Engineer: What is the target, and where does the binder sit?

Analyst: It is a gammaproteobacterial protein containing a histidine kinase dimerization/phospho-acceptor domain. The binder, an antibody Fv, covers a helical stretch and the adjoining loop. All structures and binding outcomes here are computed predictions, with no measurement behind them.

Engineer: The target sequence is: KLNPNTTRELTPLVSNLNRLVRSERERYDKYPTTLTDLTHSLKTPLAVMQSTLRSLRGENISVDEAEPVMLEQISRISQQIGYYLHRASMRSG

The starting design, numbered sequentially along each chain, is: VH: EVQLVQSGGDLVQPGGSLRLSCAVSGFTISDYYMTWVRQAPGRGLEWVSLIRRSGTTYYADSVKGRFTISRDNSKNTLYLQMNSLRVEDTAVYYCARAELTGMASYALDYWGQGTLVTVSS VL: DIQMTQSPSALSASVGDRVTITCQASQDLVKTVNWYQQKPGKAPKLLIYDADKLQTGVPSRFSGGGSGTDFTFTISSLQPEDIATYYCHQGLYLPWTFGQGTKVELK

Folding the sequences together gives this model.
């Protein structure tokens, strides 16, 4: 962070540098929040996949019962990842 | 309307045999896992046996080799054949439907009214 | 075999009280715990499945929560018709196992 007591011709540069540093900090704060949202949205489908595999391992359900559950959760995860990647890119619709 | 109507409970001596019945209306029993759960007097619930849609059967260790779960799809009726009965088998026996949940486990969503089996000399 | 340990074994509460029952599993069940209500002389009735999902026709004062090994069952405002014994249950691994039950009585 540059000292604003710098010479007159450097004052606009110092101001612009401080503005750029501030903007970068705001982006960093936003990215951790977005990642937290994605992590929470993935917990449920992963929990379903986890319990499904344990149920199959213990012979509580059959492969025919487990496969559609697993495929549905893979599809949900793909959709959620796609949604959050779109938000992060800020693509126009 | 779903109903599970039980019959066949009795007083028997140790070593005896008994067959419990669970007549079902409102759904086809071969489309679901069906199960037996028992409750000794003043005690909690204990899972006894399961028949899968395929007809594959499973038993608690305490009854394995002595009890047989079966069904007659033409009568829509579930059975539990109990052989070599012991005093510790004394309980109210419930039949129940096992419904597959969204977490790929089973919850027992419909139960019969229960039938008492007493094993004493 | 998975052990399901309920706490407390019994409780007394007044109409309108919030009642909480806990169930601890001996291993991780993710969210695969069910709760049943059993009134004296009657068969058990499914209230909650998959830890927090309300069975059709069950009043909204009943709720559940938790994951992993620690699960809770709550009656937000106890009614006289809620006097019963409550059981947690896991249907993920054979043999399916139940908690020992919690008897809820009126003061």
């Amino acid at each position: 962070k540059l000292n604003p007591n710098t010479t007159r011709e450097l004052t606009p540069l110092v101001s612009n540098l401080n503005r750029l540093v501030r903007s970068e900090r705001e982006r960093y704060d936003k990215y951790p929040t977005t990642l937290t949202d994605l992590t929470h949205s993935l917990k449920t489908p992963l929990a379903v996949m986890q319990s499904t595999l344990r149920s199959l391992r213990g012979e509580n359900i059959s492969v025919d019962e487990a496969e559609p559950v697993m495929l549905e959760q893979i599809s949900r995860i793909s959709q959620q990842i796609g949604y959050y990647l779109h938000r992060a890119s800020m693509r126009s619709g | 309307e779903v109903q599970l109507v039980q019959s066949g409970g009795d007083l028997v001596q140790p070593g005896g045999s008994l067959r419990l019945s669970c007549a079902v209306s409102g759904f086809t029993i071969s489309d679901y896992y069906m199960t037996w759960v028992r409750q000794a007097p003043g005690r909690g619930l204990e899972w006894v046996s399961l028949i899968r849609r395929s007809g594959t059967t499973y038993y608690a260790d305490s009854v394995k080799g002595r009890f047989t779960i079966s069904r007659d799809n033409s009568k829509n009726t579930l059975y539990l054949q109990m052989n070599s009965l012991r005093v510790e088998d004394t309980a109210v026996y419930y039949c129940a439907r096992a419904e597959l949940t969204g977490m790929a486990s089973y919850a027992l969503d419909y139960w019969g009214q229960g039938t008492l089996v007493t094993v004493s000399s | 075999d998975i052990q399901m340990t309920q706490s407390p074994s019994a409780l007394s509460a007044s109409v309108g009280d919030r009642v909480t029952i806990t169930c601890q599993a001996s291993q991780d069940l993710v969210k695969t715990v069910n709760w049943y209500q059993q009134k004296p002389g009657k068969a058990p009735k499914l209230l909650i499945y998959d830890a927090d999902k309300l069975q059709t026709g069950v009043p909204s004062r009943f709720s559940g929560g938790g994951s992993g090994t620690d699960f809770t069952f709550t009656i937000s405002s106890l009614q006289p018709e809620d006097i019963a014994t409550y059981y947690c249950h896991q249907g993920l691994y054979l043999p399916w196992t139940f908690g020992q039950g919690t008897k809820v009585e009126l003061k």

Which residues make up the site?

Analyst: The target's helical face runs from Thr44 to Gly58, including Ala47, Val48, Ser51 and Arg54. The loop holds Glu59, Asn60, Ile61 and Ser62, and Glu65 lies in a helix beyond it. Each trial is compared with the parent sequence, the best design up to that point.

Engineer: What does swapping light-chain leucine 29 to isoleucine do?

Analyst: The ranking hardly moves, so the parent sequence stays. This CDR-L1 leucine only grazes the target's Arg54, and isoleucine makes no lasting contact, so there seems little to lose.

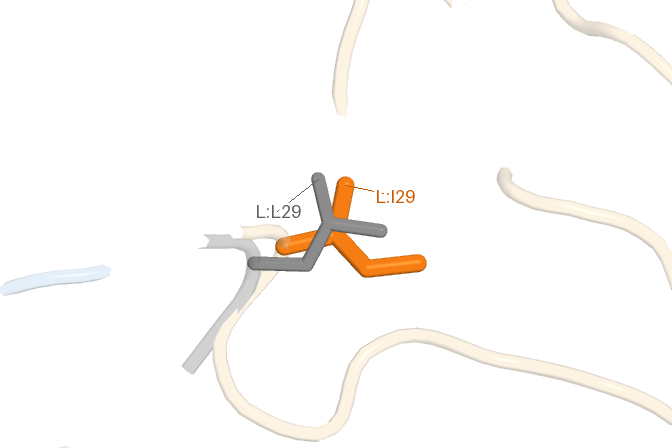
Light-chain leucine 29 to isoleucine, with the old side chain gray and the new one orange; target residues, blue in close-ups, are too distant to appear. Throughout, dashed lines are the polar contacts of just the one model drawn; a bond that most other predictions lack is treated as absent in the text.

Engineer: And light-chain leucine 92 to tyrosine?

Analyst: It ranks lower and is dropped. Leu92 in CDR-L3 rests against the target's Ser51 and Ser55, and its backbone hydrogen-bonds to Asn60. The variant cannot be placed reliably, perhaps because a ring is too bulky so close to the helix.

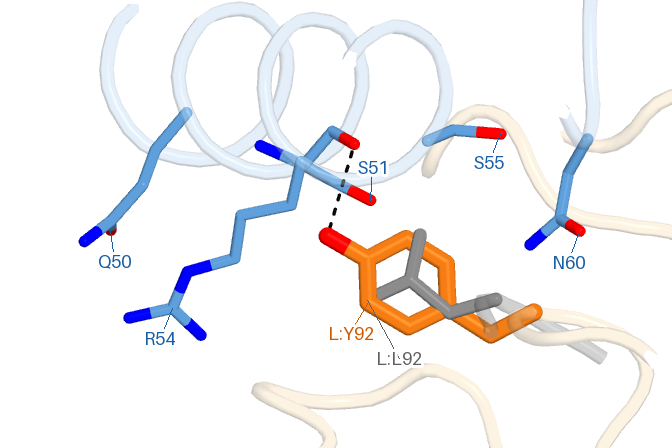
Light-chain leucine 92 to tyrosine, with target Ser51, Arg54, Ser55 and Asn60.

Engineer: How does heavy-chain arginine 52 to glutamate fare?

Analyst: The swap is predicted to weaken binding, so arginine stays. In CDR-H2 it lightly brushes the target's Glu59, Ile61 and Ser62. The variant's position is uncertain, but a negative charge near Glu59 is plausibly unwelcome.

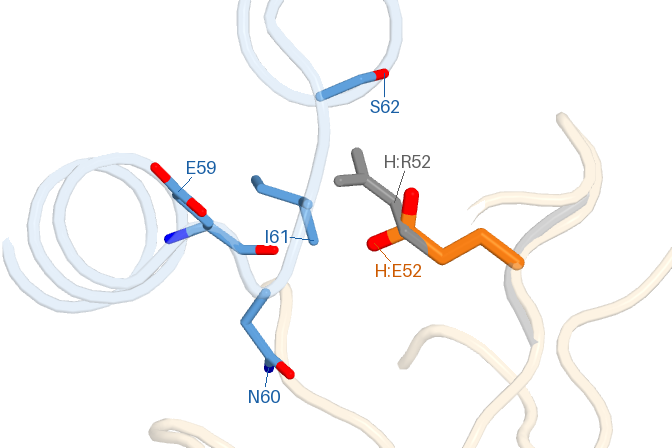
Heavy-chain arginine 52 to glutamate, overlaid on the earlier pose, with target Glu59, Asn60, Ile61 and Ser62.

Engineer: What about its neighbor, heavy-chain arginine 53 to proline?

Analyst: This ranks lower and is discarded. Arg53 lies against the target's Glu65 and forms a salt bridge with it. Proline removes the charge and constrains the backbone, and either could explain why no dependable complex emerges.

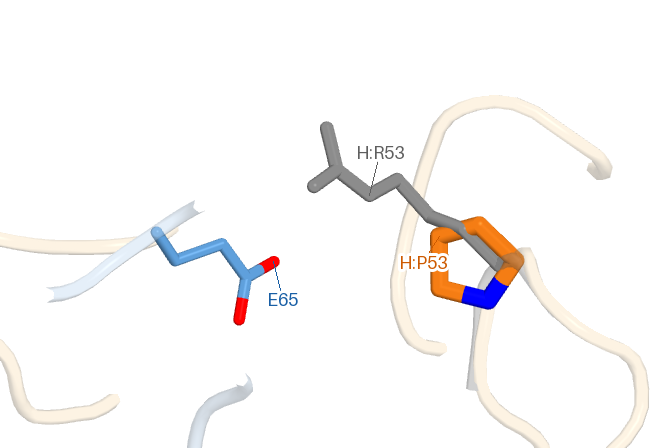
Heavy-chain arginine 53 to proline, overlaid on the earlier pose, with target Glu65.

Engineer: Take heavy-chain methionine 103 to isoleucine with light-chain aspartate 28 to asparagine.

Analyst: Predicted binding weakens, and neither is kept. Met103 in CDR-H3 covers the target's Ala47, Val48 and Ser51, with a backbone hydrogen bond to Ser51. Asp28 in CDR-L1 forms a salt bridge with the target's Arg54. One swap adds branching and the other removes a charge, but the variant has no trustworthy placement, and neither can be singled out.

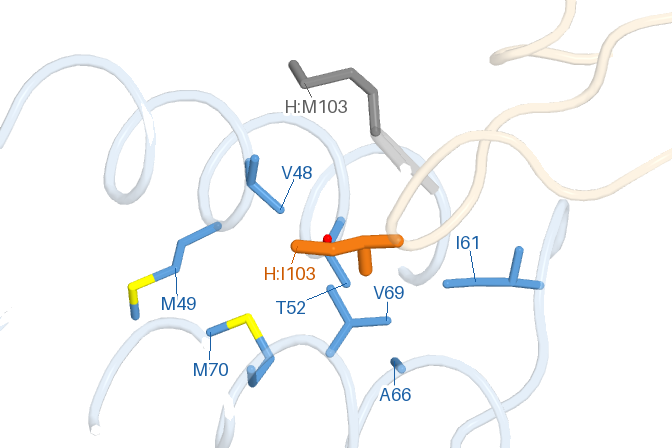
Heavy-chain methionine 103 to isoleucine, overlaid on the earlier pose, with target residues including Val48, Met49 and Thr52.

Engineer: What happens with heavy-chain arginine 53 to leucine?

Analyst: It ranks below the parent sequence, which stands. Leucine cannot pair with the target's Glu65, and the binding arrangement is unresolved. Since leucine lacks proline's backbone constraint, the lost positive charge is the likelier common cause.

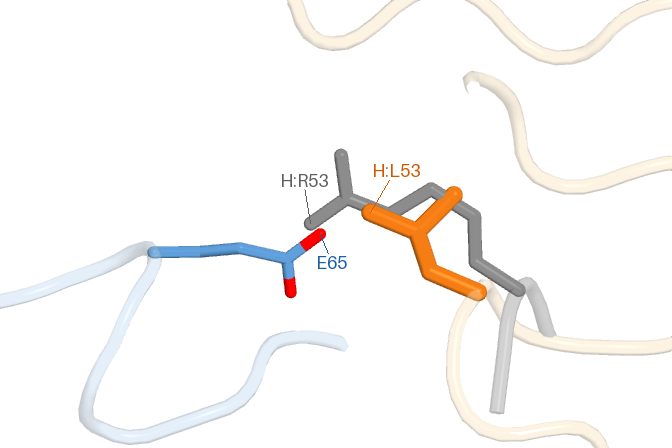
Heavy-chain arginine 53 to leucine, with target Glu65.

Engineer: And heavy-chain serine 105 to threonine?

Analyst: The two rank about level, and serine stays. Both only skim the target's Asn60 from CDR-H3, so the extra methyl group appears to add nothing.

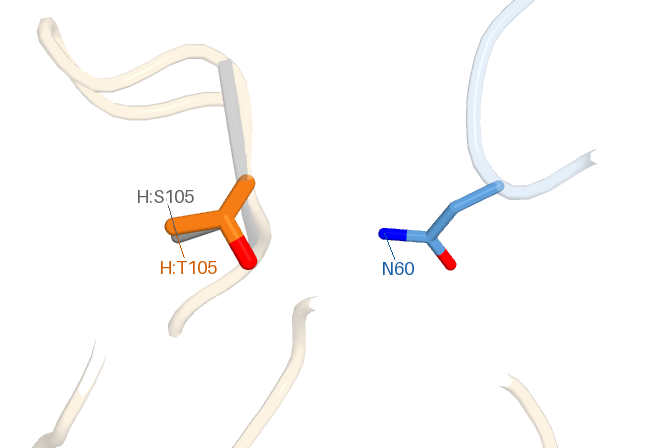
Heavy-chain serine 105 to threonine, with target Asn60.

Engineer: What comes of heavy-chain tyrosine 58 to leucine?

Analyst: It ranks higher and becomes the parent sequence. The CDR-H2 tyrosine has only marginal contact with the target's Glu59, and leucine has no consistent contact at all. The contacts do not explain this gain.

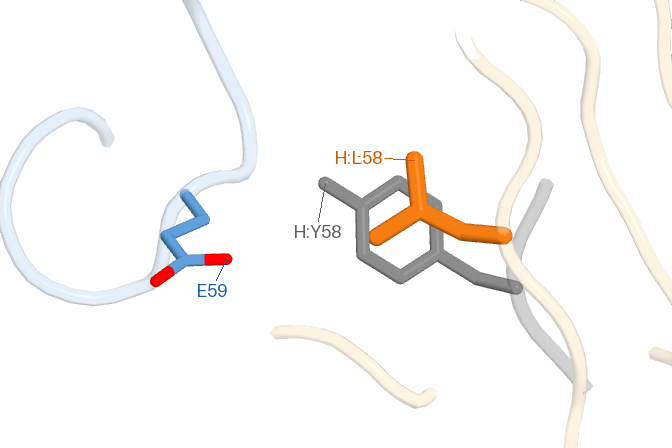
Heavy-chain tyrosine 58 to leucine, with target Glu59.

Engineer: Consider heavy-chain methionine 103 to leucine with heavy-chain alanine 104 to valine.

Analyst: Together they are predicted to weaken binding and are set aside. Beside Met103, Ala104 nestles against the target's Thr52 and hydrogen-bonds through its backbone to Ser55. Branched side chains may fit this close approach poorly, though the variant's placement is unreliable and either swap could be responsible.

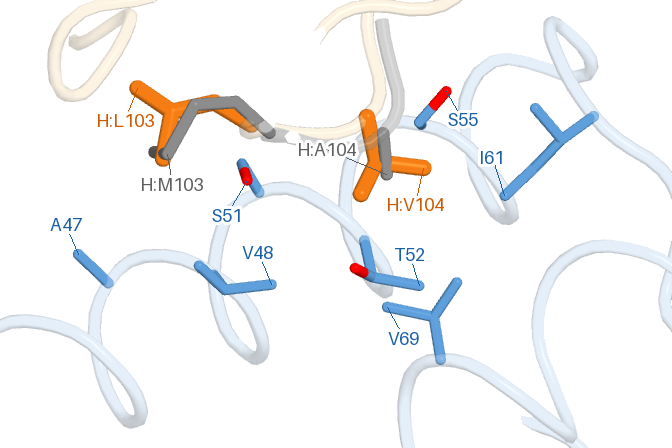
Heavy-chain methionine 103 to leucine and alanine 104 to valine, with target residues including Val48, Ser51, Thr52 and Ser55.

Engineer: How about heavy-chain methionine 103 to tyrosine with light-chain tyrosine 93 to alanine?

Analyst: The pair is predicted to strengthen binding, and both enter the parent sequence. Tyr103 preserves methionine's contacts with the target's Ala47, Val48 and Ser51, including the backbone hydrogen bond. Light-chain position 93 gives up leaning on Arg54 and just brushes Gly58 and Asn60.

Meanwhile, light-chain Asp28 gains a hydrogen bond to the target's Gln50, and light-chain Leu94 meets Glu59 and forms a backbone-to-backbone hydrogen bond with Gly58. The smaller alanine may let CDR-L3 settle closer, but the credit belongs to the pair.

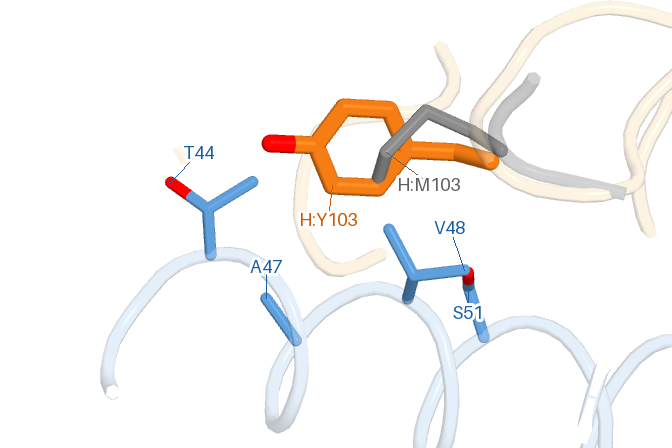
Heavy-chain methionine 103 to tyrosine, with target Thr44, Ala47, Val48 and Ser51.

Engineer: What of light-chain valine 30 to alanine with light-chain leucine 94 to asparagine?

Analyst: That variant ranks lower and is not carried forward. Val30 sits against the target's Ala47, Gln50 and Ser51, which alanine no longer holds. Asn94 loses leucine's bond to Gly58 and its contact with Glu59 and Asn60. Light-chain Asp28 also lets go of Gln50 and Arg54. Heavy-chain Arg53 gains contact with Glu65, apparently too little to offset a looser light chain.

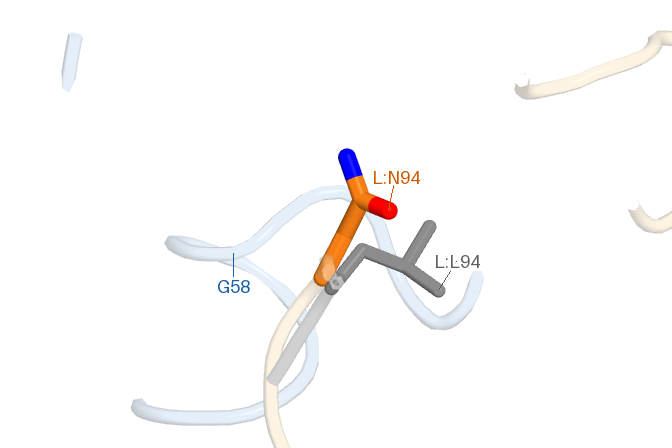
Light-chain leucine 94 to asparagine, with the old binder overlaid on the new pose and target Gly58 shown.

Engineer: And heavy-chain tyrosine 33 to glutamate with light-chain alanine 93 to leucine?

Analyst: The ranking is essentially unchanged, as is the parent sequence. Tyr33 in CDR-H1 hydrogen-bonds to the target's Glu65 and Asn60 backbone, while glutamate loses both bonds and puts like charges together. Light-chain Asp28 loses its salt bridge to Arg54, and Leu94 its bond to Gly58.

In exchange, light-chain Leu93 rests on Arg54, heavy-chain Arg52 bonds to the Asn60 backbone, and heavy-chain Tyr106 bonds to Glu65. The gains and losses may cancel.

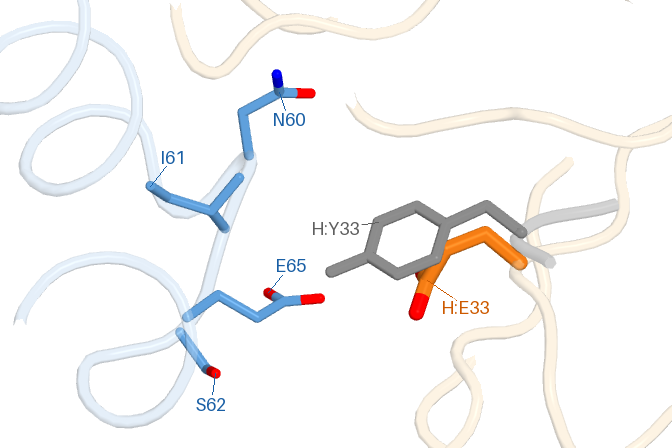
Heavy-chain tyrosine 33 to glutamate, with target Asn60, Ile61, Ser62 and Glu65.

Engineer: What does heavy-chain tyrosine 106 to asparagine do?

Analyst: It ranks far higher and is adopted as the parent sequence. The CDR-H3 tyrosine lies against the target's Asn60 and Ile61, whereas asparagine hydrogen-bonds to Asn60. Heavy-chain Arg52 now presses against Ile61 and Ser62, and heavy-chain Leu100 reaches Ile61, although light-chain Leu92 loses its backbone bond to Asn60. A small amide probably suits Asn60 while leaving room for neighbors to close around the loop.

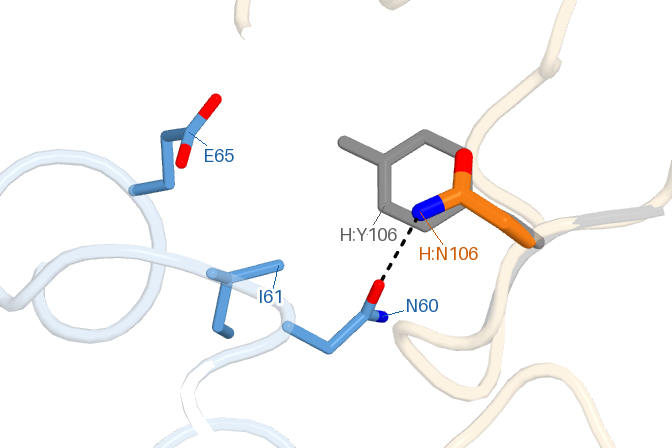
Heavy-chain tyrosine 106 to asparagine, with target Asn60, Ile61 and Glu65.

Engineer: How do heavy-chain leucine 58 to valine and light-chain leucine 94 to phenylalanine fare together?

Analyst: They rank lower, so both leucines stay. Position 58 goes from faint contact with the target's Glu59 to nothing persistent. Phe94 still meets Glu59 and Asn60 but lacks the backbone bond to Gly58. Heavy-chain Arg52 and Leu100 lose their contacts with Ile61, and Arg52 with Ser62, suggesting a poorer fit around the loop from either swap or both.

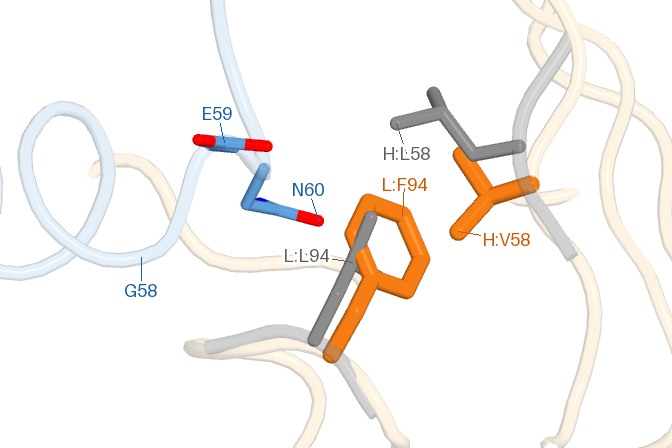
Light-chain leucine 94 to phenylalanine and heavy-chain leucine 58 to valine, with target Gly58, Glu59 and Asn60.

Engineer: What about heavy-chain arginine 52 to tyrosine with heavy-chain arginine 53 to threonine?

Analyst: The design ranks far lower, and both arginines remain. In the parent sequence, Arg52 hydrogen-bonds to the target's Glu59 backbone and contacts Ile61 and Ser62, while Arg53 pairs with Glu65. No credible arrangement emerges for the variant. Removing both positive charges beside this acidic patch is a likely reason.

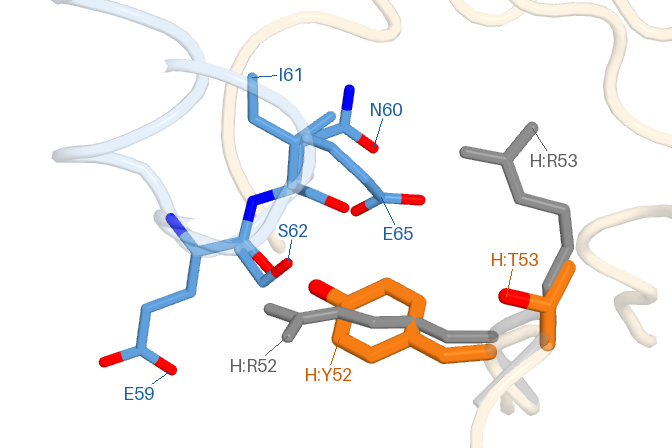
Heavy-chain arginine 52 to tyrosine and arginine 53 to threonine, overlaid on the earlier pose, with target Glu59 through Ser62 and Glu65.

Engineer: And heavy-chain arginine 53 to lysine with heavy-chain glycine 102 to glutamate?

Analyst: Predicted binding is about the same, and the parent sequence is retained. Lysine does not sustain the salt bridge to the target's Glu65, while Glu102 in CDR-H3 makes fuller contact with Val48 than glycine does. That may compensate, or a nearby positive charge may suffice without a fixed bridge.

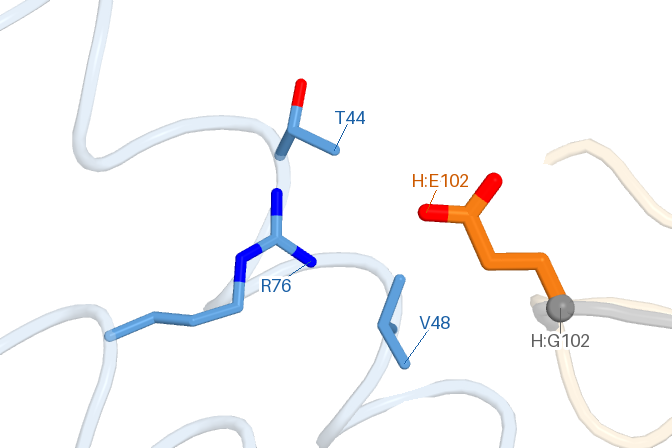
Heavy-chain glycine 102 to glutamate, with target Thr44, Val48 and Arg76.

Engineer: Which design is best overall?

Analyst: The one combining heavy-chain tyrosine 58 to leucine, methionine 103 to tyrosine and tyrosine 106 to asparagine with light-chain tyrosine 93 to alanine. It ranks far higher than the start, and its interface is predicted with confidence.

Its sequence is: VH: EVQLVQSGGDLVQPGGSLRLSCAVSGFTISDYYMTWVRQAPGRGLEWVSLIRRSGTTLYADSVKGRFTISRDNSKNTLYLQMNSLRVEDTAVYYCARAELTGYASNALDYWGQGTLVTVSS VL: DIQMTQSPSALSASVGDRVTITCQASQDLVKTVNWYQQKPGKAPKLLIYDADKLQTGVPSRFSGGGSGTDFTFTISSLQPEDIATYYCHQGLALPWTFGQGTKVELK

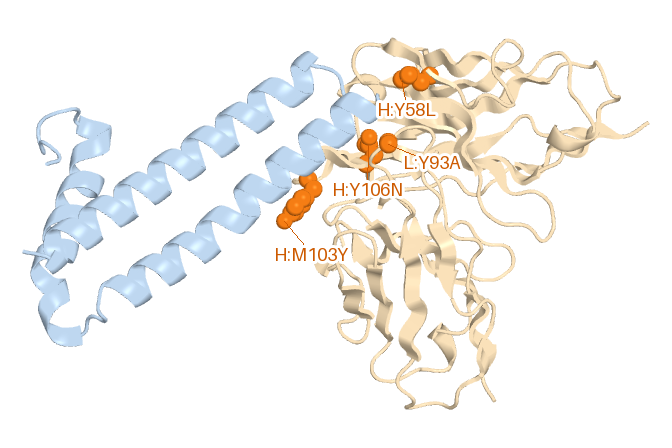
The final complex, with the target pale blue, the binder pale orange and side chains that differ from the start as orange spheres.

Engineer: So what does this target want from a binder?

Analyst: The predictions favor close enclosure of its loop. The clearest gain is a small polar side chain at heavy-chain 106, bonding to the target's Asn60 alongside heavy-chain Tyr33 and light-chain Gly91 and Trp96. Light-chain Leu94 holds Gly58 and Glu59, and heavy-chain Leu100 covers Ile61. Leucine is also preferred at heavy-chain 58, for unclear reasons.

Along the helix, they favor tyrosine or methionine at heavy-chain 103, a small residue at 104, and aliphatic light-chain Val30 and Leu92. Charges are best complementary, with positive heavy-chain 52 and 53 near the target's Glu59 and Glu65, and light-chain Asp28 at Arg54.

The changes to avoid are removing those positive charges and putting tyrosine at light-chain 92. Branched replacements at heavy-chain 103 and 104, trimming light-chain Val30 and replacing light-chain Leu94 also look unfavorable, though that evidence comes only from paired swaps.